A binder at this site had to cover mixed chemistry: a helix whose aromatic and aliphatic side chains lay among charged ones, and neighbouring strands with polar backbone groups. Burying nonpolar surface is generally favorable, but any polar group buried along with it needs a partner to replace water.

The target was an AsnC family protein from Palleronia, possibly a single domain of it: MMNCVFIHLRCRPGSTYRVADALALKELHSELYSTSGDWDLLMKVYIPEGQDVGRFINDNFLDIEDIERSLTTLTFKAF

The starting binder was a nanobody: QVQLQESGGGLVQAGGSLRLSCAASGNDFEYYIMGWYRQAPGKERELVASIGGFGPTKYADSVKGRFTISRDNAKNTVYLQMNSLKPEDTAVYYCAARPSGPRGFRFLKLQPYSYWGQGTQVTVSS

This is the structural model for those sequences.
Amino acid sequence: MMNCVFIHLRCRPGSTYRVADALALKELHSELYSTSGDWDLLMKVYIPEGQDVGRFINDNFLDIEDIERSLTTLTFKAF
Amino acid sequence: QVQLQESGGGLVQAGGSLRLSCAASGNDFEYYIMGWYRQAPGKERELVASIGGFGPTKYADSVKGRFTISRDNAKNTVYLQMNSLKPEDTAVYYCAARPSGPRGFRFLKLQPYSYWGQGTQVTVSS
Repeated sequence: MMNCVFIHLRCRPGSTYRVADALALKELHSELYSTSGDWDLLMKVYIPEGQDVGRFINDNFLDIEDIERSLTTLTFKAF
Repeated sequence: QVQLQESGGGLVQAGGSLRLSCAASGNDFEYYIMGWYRQAPGKERELVASIGGFGPTKYADSVKGRFTISRDNAKNTVYLQMNSLKPEDTAVYYCAARPSGPRGFRFLKLQPYSYWGQGTQVTVSS
């Protein structure tokens, strides 16, 4: 069973498409959007239930140098 | 609507080098992730390397340090430089493409590779 999380990403100026490509090559997300406002990207990820979400994200996504900040929103139930 | 044609395969001795090319047709080449896959007889097709239109690359562990993927967006071409070849690199190599990158204010969902070339044989003799 999988938990759905949403991750907002702030990218170094000029790097958003490069970050989007780097994420796509990892093939771990289900959806990725560019967004307006304080964040540059919004990513939807399914993570195995019982797995440490913070460690999963840190181990798989935060090695990308051009990501300056992230904000993870957990979900509890889909309707 | 994307057509892919590989070239550059052949027979080479262990330790040798080959450079594969894949010419792509169509528009918006930079918004495709390009990949090289290989399939040896009796084995499943496996990713060798992939490259996004904006620079990032990924390699299978078995080829890191020996193979280099690159692309020339002006020529709609992706390359695989294969150095220090080993007999276990023997396979049919396929060029593949999947759409990625921005479409308006949203990127596409992660898409499977949907365009494939016919393959080129690479044979590494000992």

Each chain was numbered sequentially, without an antibody numbering scheme, and residues belong to the binder unless marked as the target's. Each mutant was built on and compared with the template, the best design up to that point. All structures and changes in binding described here were computational predictions, not observations.

## Mutant 1: F54W, G101I, L108F

F54 in CDR2 lay against target Y17 and D21, while G101 and L108 in CDR3 made no steady contact. With F54W, G101I and L108F, computed binding went up, and this mutant became the template.

W54 kept a backbone hydrogen bond to target D21 and also reached target R18. I101 covered target Y17 and A20, and the F108 backbone paired with that of target L32. Hydrogen bonds also appeared from S100 to target D21 and from the G104 backbone to target Y17. Fuller coverage of the helix probably helped, though no single change could be credited.

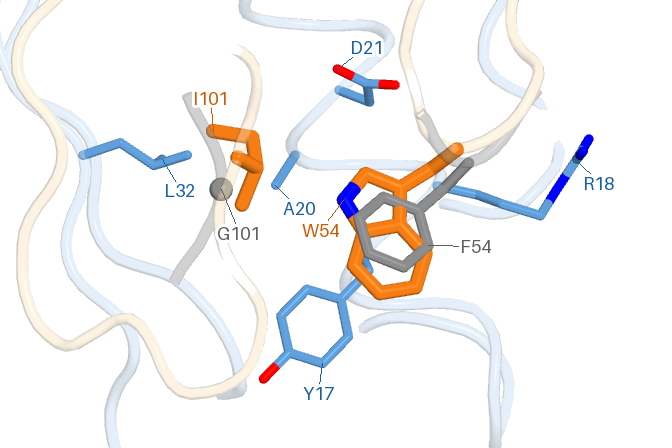
F54W and G101I near target Y17, R18, A20 and D21, with old side chains gray, new ones orange and target residues blue. Each close-up shows one of several predicted models, with close polar atoms joined by dashes; only those that persist from model to model count as bonds in the text.

## Mutant 2: K58L

K58 in CDR2 touched target L25 and hydrogen-bonded to its backbone. K58L was predicted to stabilize the complex and was kept. Leucine retained only the nonpolar contact, which suggests that matching the target's leucine was worth more than a hydrogen bond from a flexible, charged side chain.

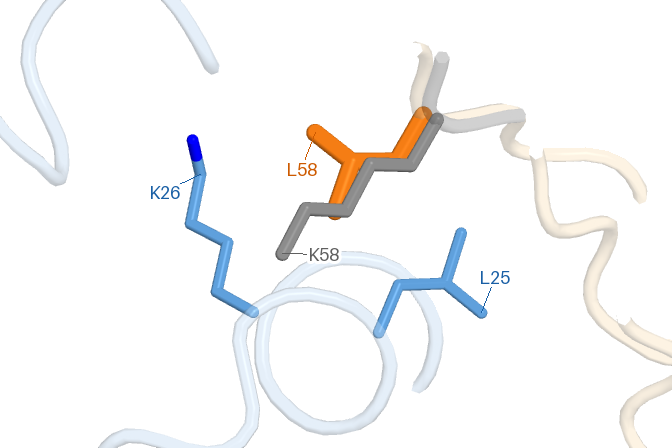
K58L beside target L25 and K26.

## Mutant 3: R103P, G104E, R106G

In CDR3, R103 grazed target Y17, the G104 backbone bonded to that tyrosine, and R106 paired backbones with target S34. Together, R103P, G104E and R106G were strongly disfavored by the calculation, so the template stood. Both hydrogen bonds disappeared and F105 left target L32, suggesting a distorted loop.

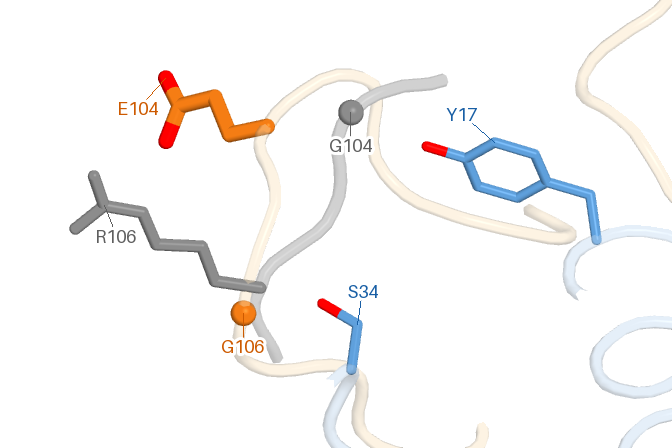
R106G and G104E with target Y17 and S34.

## Mutant 4: R106G

R106G alone removed the side chain from the residue paired with target S34. Computed binding went down, and the change was dropped. The pairing vanished, G104 lost its bond to target Y17, and F105 came away from target Y17 and L32. In this template, glycine may have left the loop too flexible.

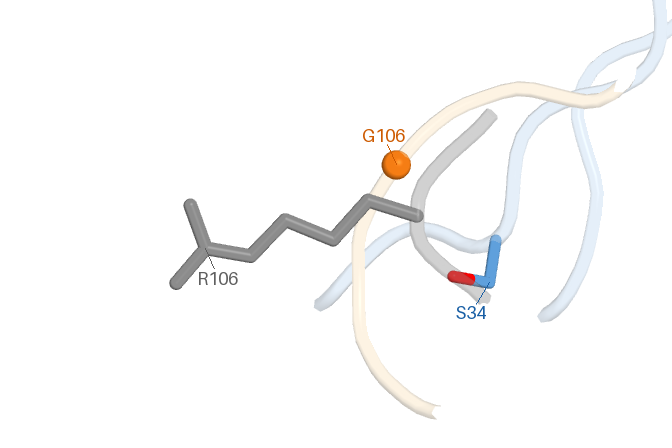
R106G beside target S34.

## Mutant 5: R103P

R103P alone replaced the arginine that brushed target Y17. Computed binding was essentially unchanged, and the template stayed. Proline touched the tyrosine just as lightly, and F105 regained a backbone hydrogen bond to target S34. The arginine side chain appeared dispensable.

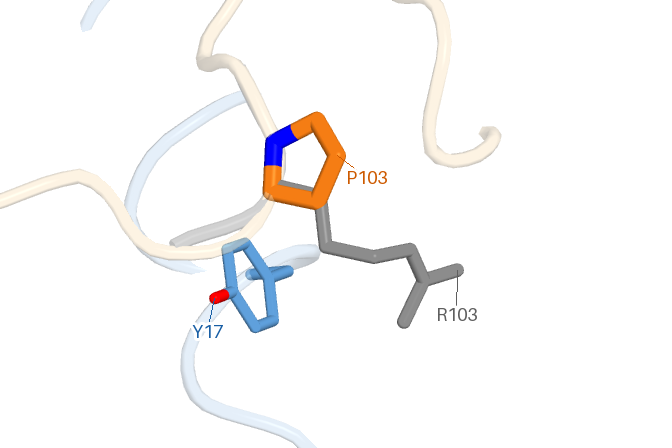
R103P near target Y17.

## Mutant 6: G55P

G55 in CDR2 made only glancing contact with target D21. G55P was predicted to destabilize the complex greatly and was discarded. Proline made no steady contact, W54 stopped packing against target D21, S100 lost its bond to that aspartate, and P56 left target R18. Proline's restricted backbone probably reshaped the turn that positioned its neighbours.

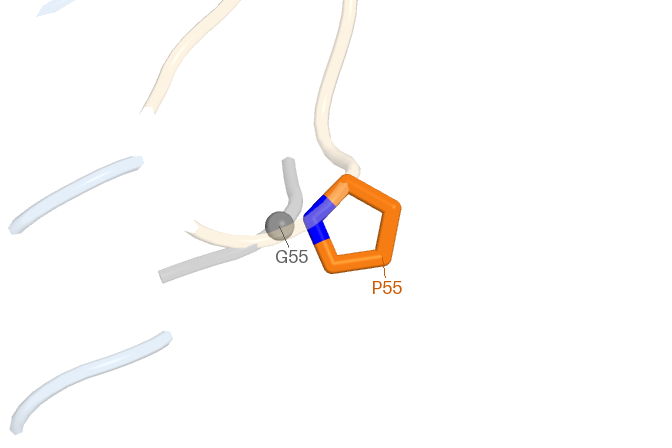
G55P, with no target residue close enough to be drawn.

## Mutant 7: F105Q, F107Y

In CDR3, F105 rested on target Y17, A20, L32 and S34, and F107 on target E31 and Y33. The calculation disfavored F105Q with F107Y, and neither was kept. Y107 still met target Y33, but Q105 had no steady partner. Removing a ring from a largely nonpolar patch was the likelier cause, although it was not isolated.

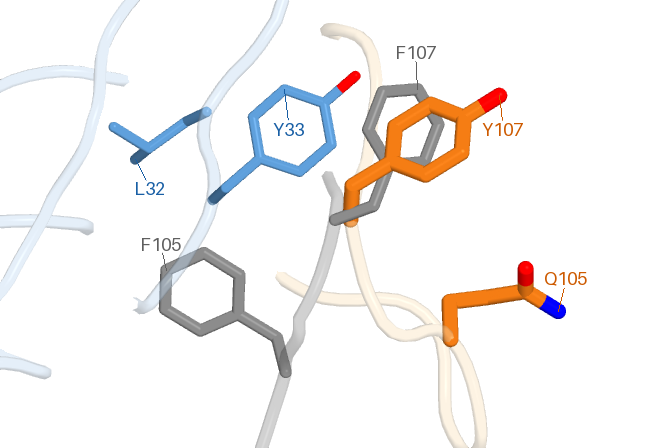
F105Q and F107Y near target L32 and Y33, with the old binder laid onto the new pose.

## Mutant 8: S100G, R103P

S100 hydrogen-bonded to target D21, while R103 skimmed target Y17. With S100G and R103P, computed binding went up, and both entered the template. G100 gave up the hydrogen bond, and I33 and F108 replaced L110 against target A24. Since R103P alone had been neutral, the glycine or the combination probably let the loop settle better.

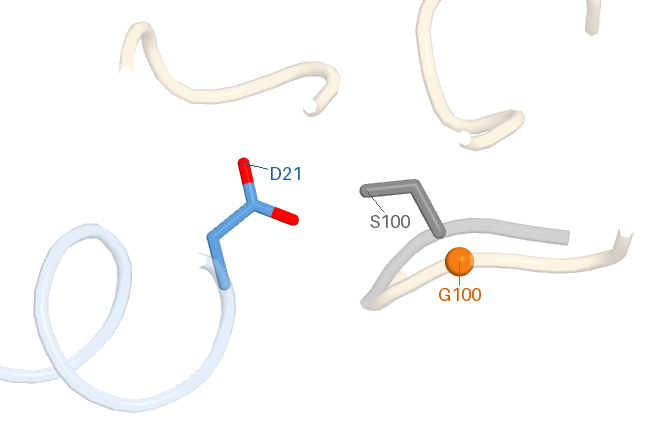
S100G beside target D21.

## Mutant 9: G55P, F107Q

G55 lightly touched target D21, and F107 lay across target E31 and Y33. G55P with F107Q was predicted to destabilize the complex and was set aside. Q107 hydrogen-bonded to target Y33 but lost target E31, and P56 again shifted from target R18 toward target L25. That repeated shift pointed to the proline, without clearing the glutamine.

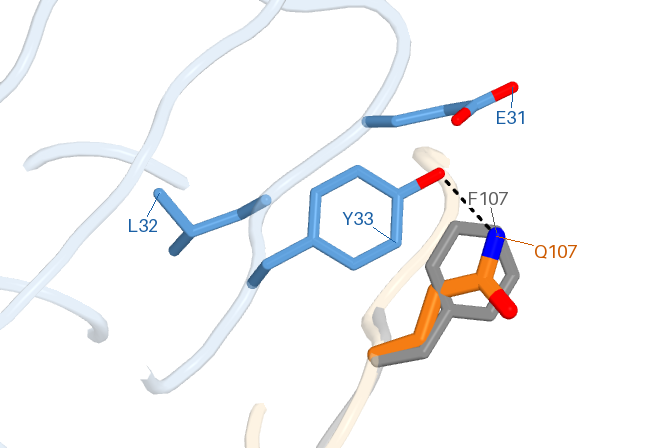
F107Q with target E31, L32 and Y33.

## Mutant 10: R106G

R106, still paired with the backbone of target S34, again became glycine. This time computed binding held about level, and the template was retained. The pairing survived, and F105 added a backbone bond to target S34. Perhaps a loop containing G100 and P103 held its shape better, making the cost of R106G depend on its surroundings.

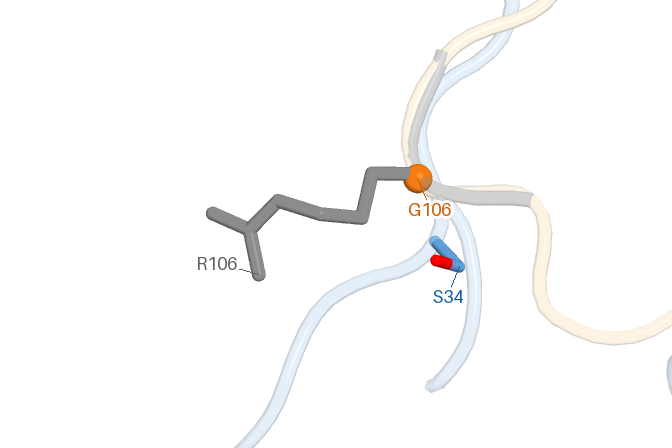
R106G next to target S34.

## Mutant 11: F108T

F108 touched target A24 and L32 and paired with the latter's backbone. F108T was favored by the calculation and carried forward. Threonine kept both interactions with target L32, while I101 reached target D21 and L110 reached target H29. A small, branched residue that prefers an extended backbone may have suited this strand edge better than a bulky ring.

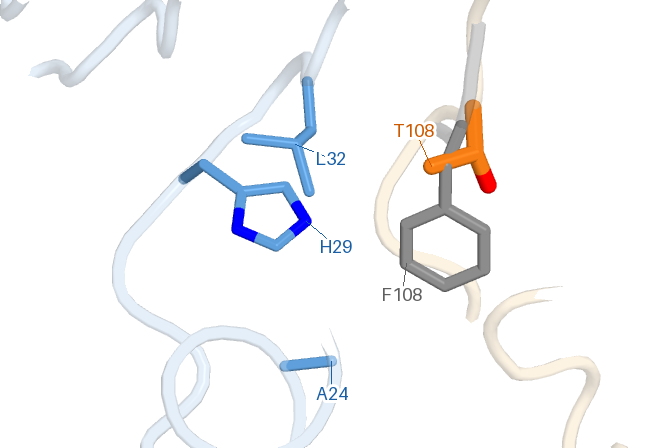
F108T among target A24, H29 and L32.

## Mutant 12: R106G, S114G

R106 bonded to the backbone of target S34, whereas S114, late in CDR3, had no steady contact. With R106G and S114G, computed binding went down sharply, and both were rejected. G106 kept the pairing, but F105 lost target Y17, L32 and Y33. The added glycines may together have loosened the support for that ring.

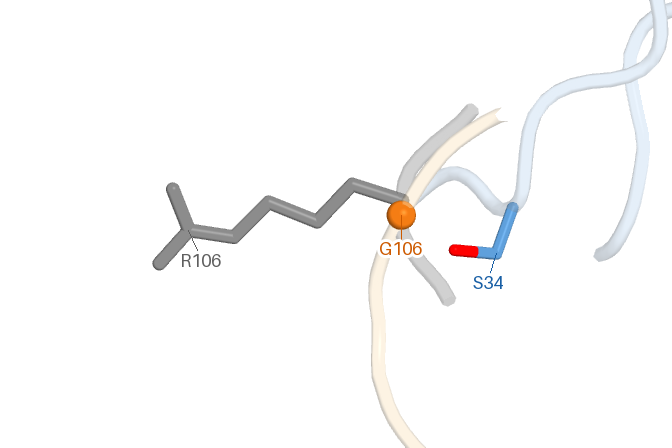
R106G with target S34.

## Mutant 13: W54F, I101W

W54 covered target Y17, R18 and D21, and I101 covered target Y17, A20 and D21. W54F with I101W was predicted to destabilize the complex severely, leaving the template in place. F54 preserved the contacts at its position. W101 spread to target L32, Y33, S34 and L41, while F105 lost target Y17 and L32 and G104 lost its hydrogen bond. The large indole probably gained its contacts by displacing its neighbours.

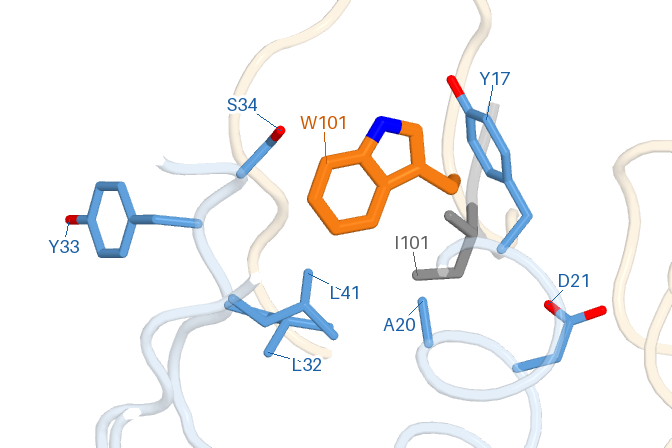
I101W amid target Y17, A20, D21, L32, Y33, S34 and L41.

## Mutant 14: L58Q, R98Y

L58 rested on target L25. R98 in CDR3 formed a salt bridge with target E27 and a hydrogen bond to the backbone of target A24. The calculation strongly disfavored L58Q with R98Y, and the pair was dropped. The mutant could not be placed reliably, so no new contacts could be read. Loss of the charge pair was one plausible cause.

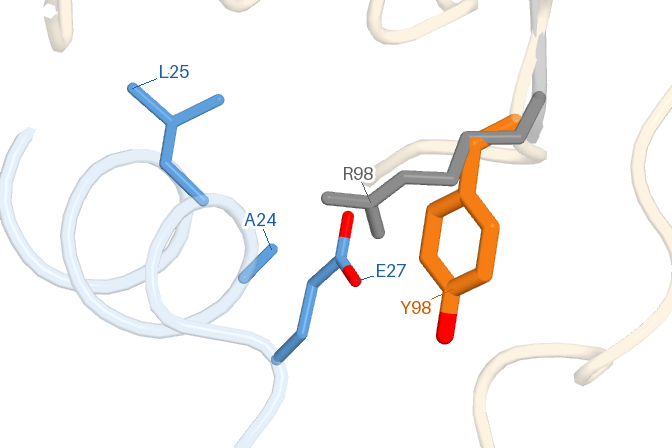
R98Y near target A24, L25 and E27.

## Mutant 15: T57L, F107I

T57 in CDR2 grazed target L25, and F107 contacted target E31 and Y33. T57L with F107I left computed binding about the same and was not adopted. L57 stayed peripheral, I107 kept target Y33, and K109 picked up target E31. Position 107 apparently did not require a ring.

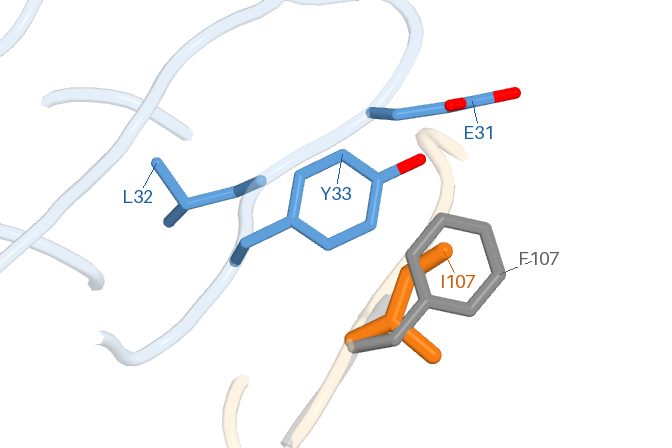
F107I beside target E31, L32 and Y33.

## Mutant 16: G104E, R106G, K109P

The backbones of G104 and R106 bonded to target Y17 and S34, respectively, and K109 brushed target S30 and E31. With G104E, R106G and K109P, computed binding went down, so none was kept. G106 and P109 preserved the old contacts, but E104 lost the hydrogen bond, which may depend on a backbone shape that glycine adopts easily.

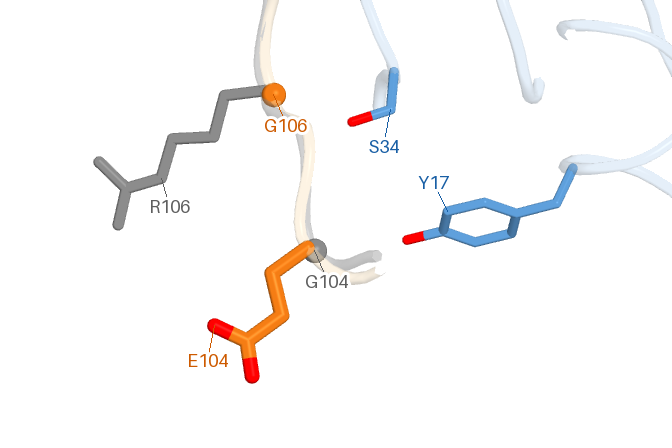
R106G and G104E near target Y17 and S34.

## Mutant 17: G104E, R106G, T108F

G104, R106 and T108 made backbone hydrogen bonds to target Y17, S34 and L32, respectively. Combining G104E, R106G and T108F was disfavored by the calculation, and the template stood. E104 again lacked its bond. F108 stayed paired but packed against target A24 instead of L32, and L110 left target H29. Both the glutamate and the return to phenylalanine probably contributed.

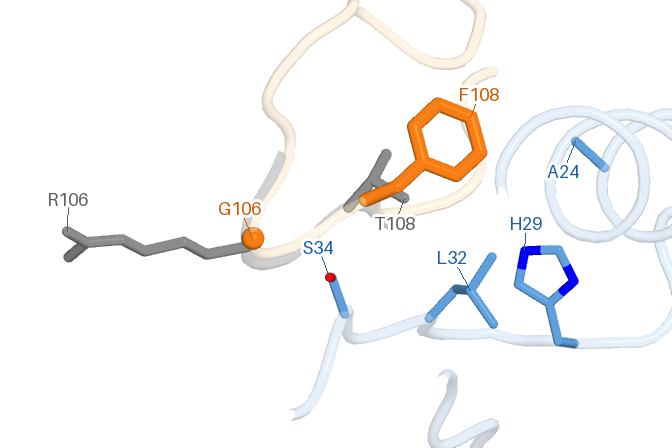
T108F and R106G with target A24, H29, L32 and S34.

## Mutant 18: G52S, L58K, T108L

G52 in CDR2 skimmed target D21 and L25, L58 lay on target L25, and T108 paired with target L32. G52S, L58K and T108L were predicted to destabilize the complex greatly and were discarded. S52 bonded to target D21, but G53 lost its own bond there and P56 left target R18 and D21. K58 still touched target L25, while L108 kept only its backbone pairing. Serine may have crowded the turn, adding to the cost of undoing K58L.

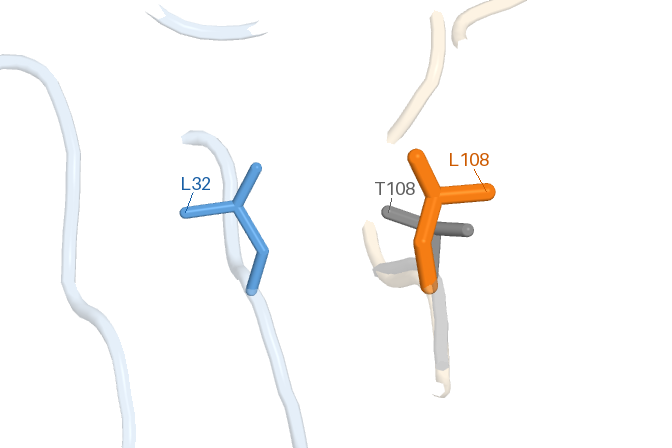
T108L beside target L32.

## The resulting design

Mutant 11 was the best overall, carrying F54W, K58L, S100G, G101I, R103P and L108T. Its computed binding was far above that of the start, and its interface was predicted with confidence.

Its sequence was: QVQLQESGGGLVQAGGSLRLSCAASGNDFEYYIMGWYRQAPGKERELVASIGGWGPTLYADSVKGRFTISRDNAKNTVYLQMNSLKPEDTAVYYCAARPGIPPGFRFTKLQPYSYWGQGTQVTVSS

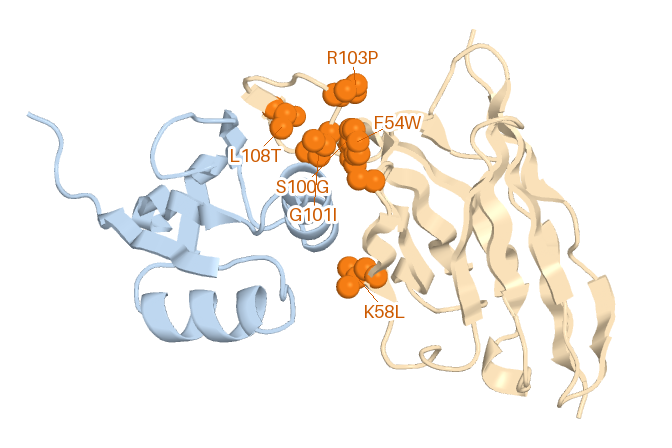
The final complex, with the target pale blue, the binder pale orange and side chains that differ from the start as orange spheres.

## What the predictions favored

On the target helix, the predictions favored nonpolar coverage: W54 and I101 around target Y17, P56 against target R18 and A22, and I33 and L58 on target L25. The target's acids had polar partners, with the G53 and W54 backbones at target D21 and R98 at target E27.

Along the strands, the favored design paired the backbones of R106, T108 and L110 with target S34, L32 and S30. It placed aromatic F105 between helix and strand, a hydrophobic side chain at 107 and compact threonine at 108.

The predictions supported keeping glycine at 52, 55, 100 and 104, although much of that evidence came from combined changes. They argued against proline at 55 and, with the same caveat, against tryptophan at 101, a polar residue at 105 and removing the charge at 98. Glycine at 106 was at best neutral. New contacts were generally not favored when they came at the expense of those that neighbouring residues already made.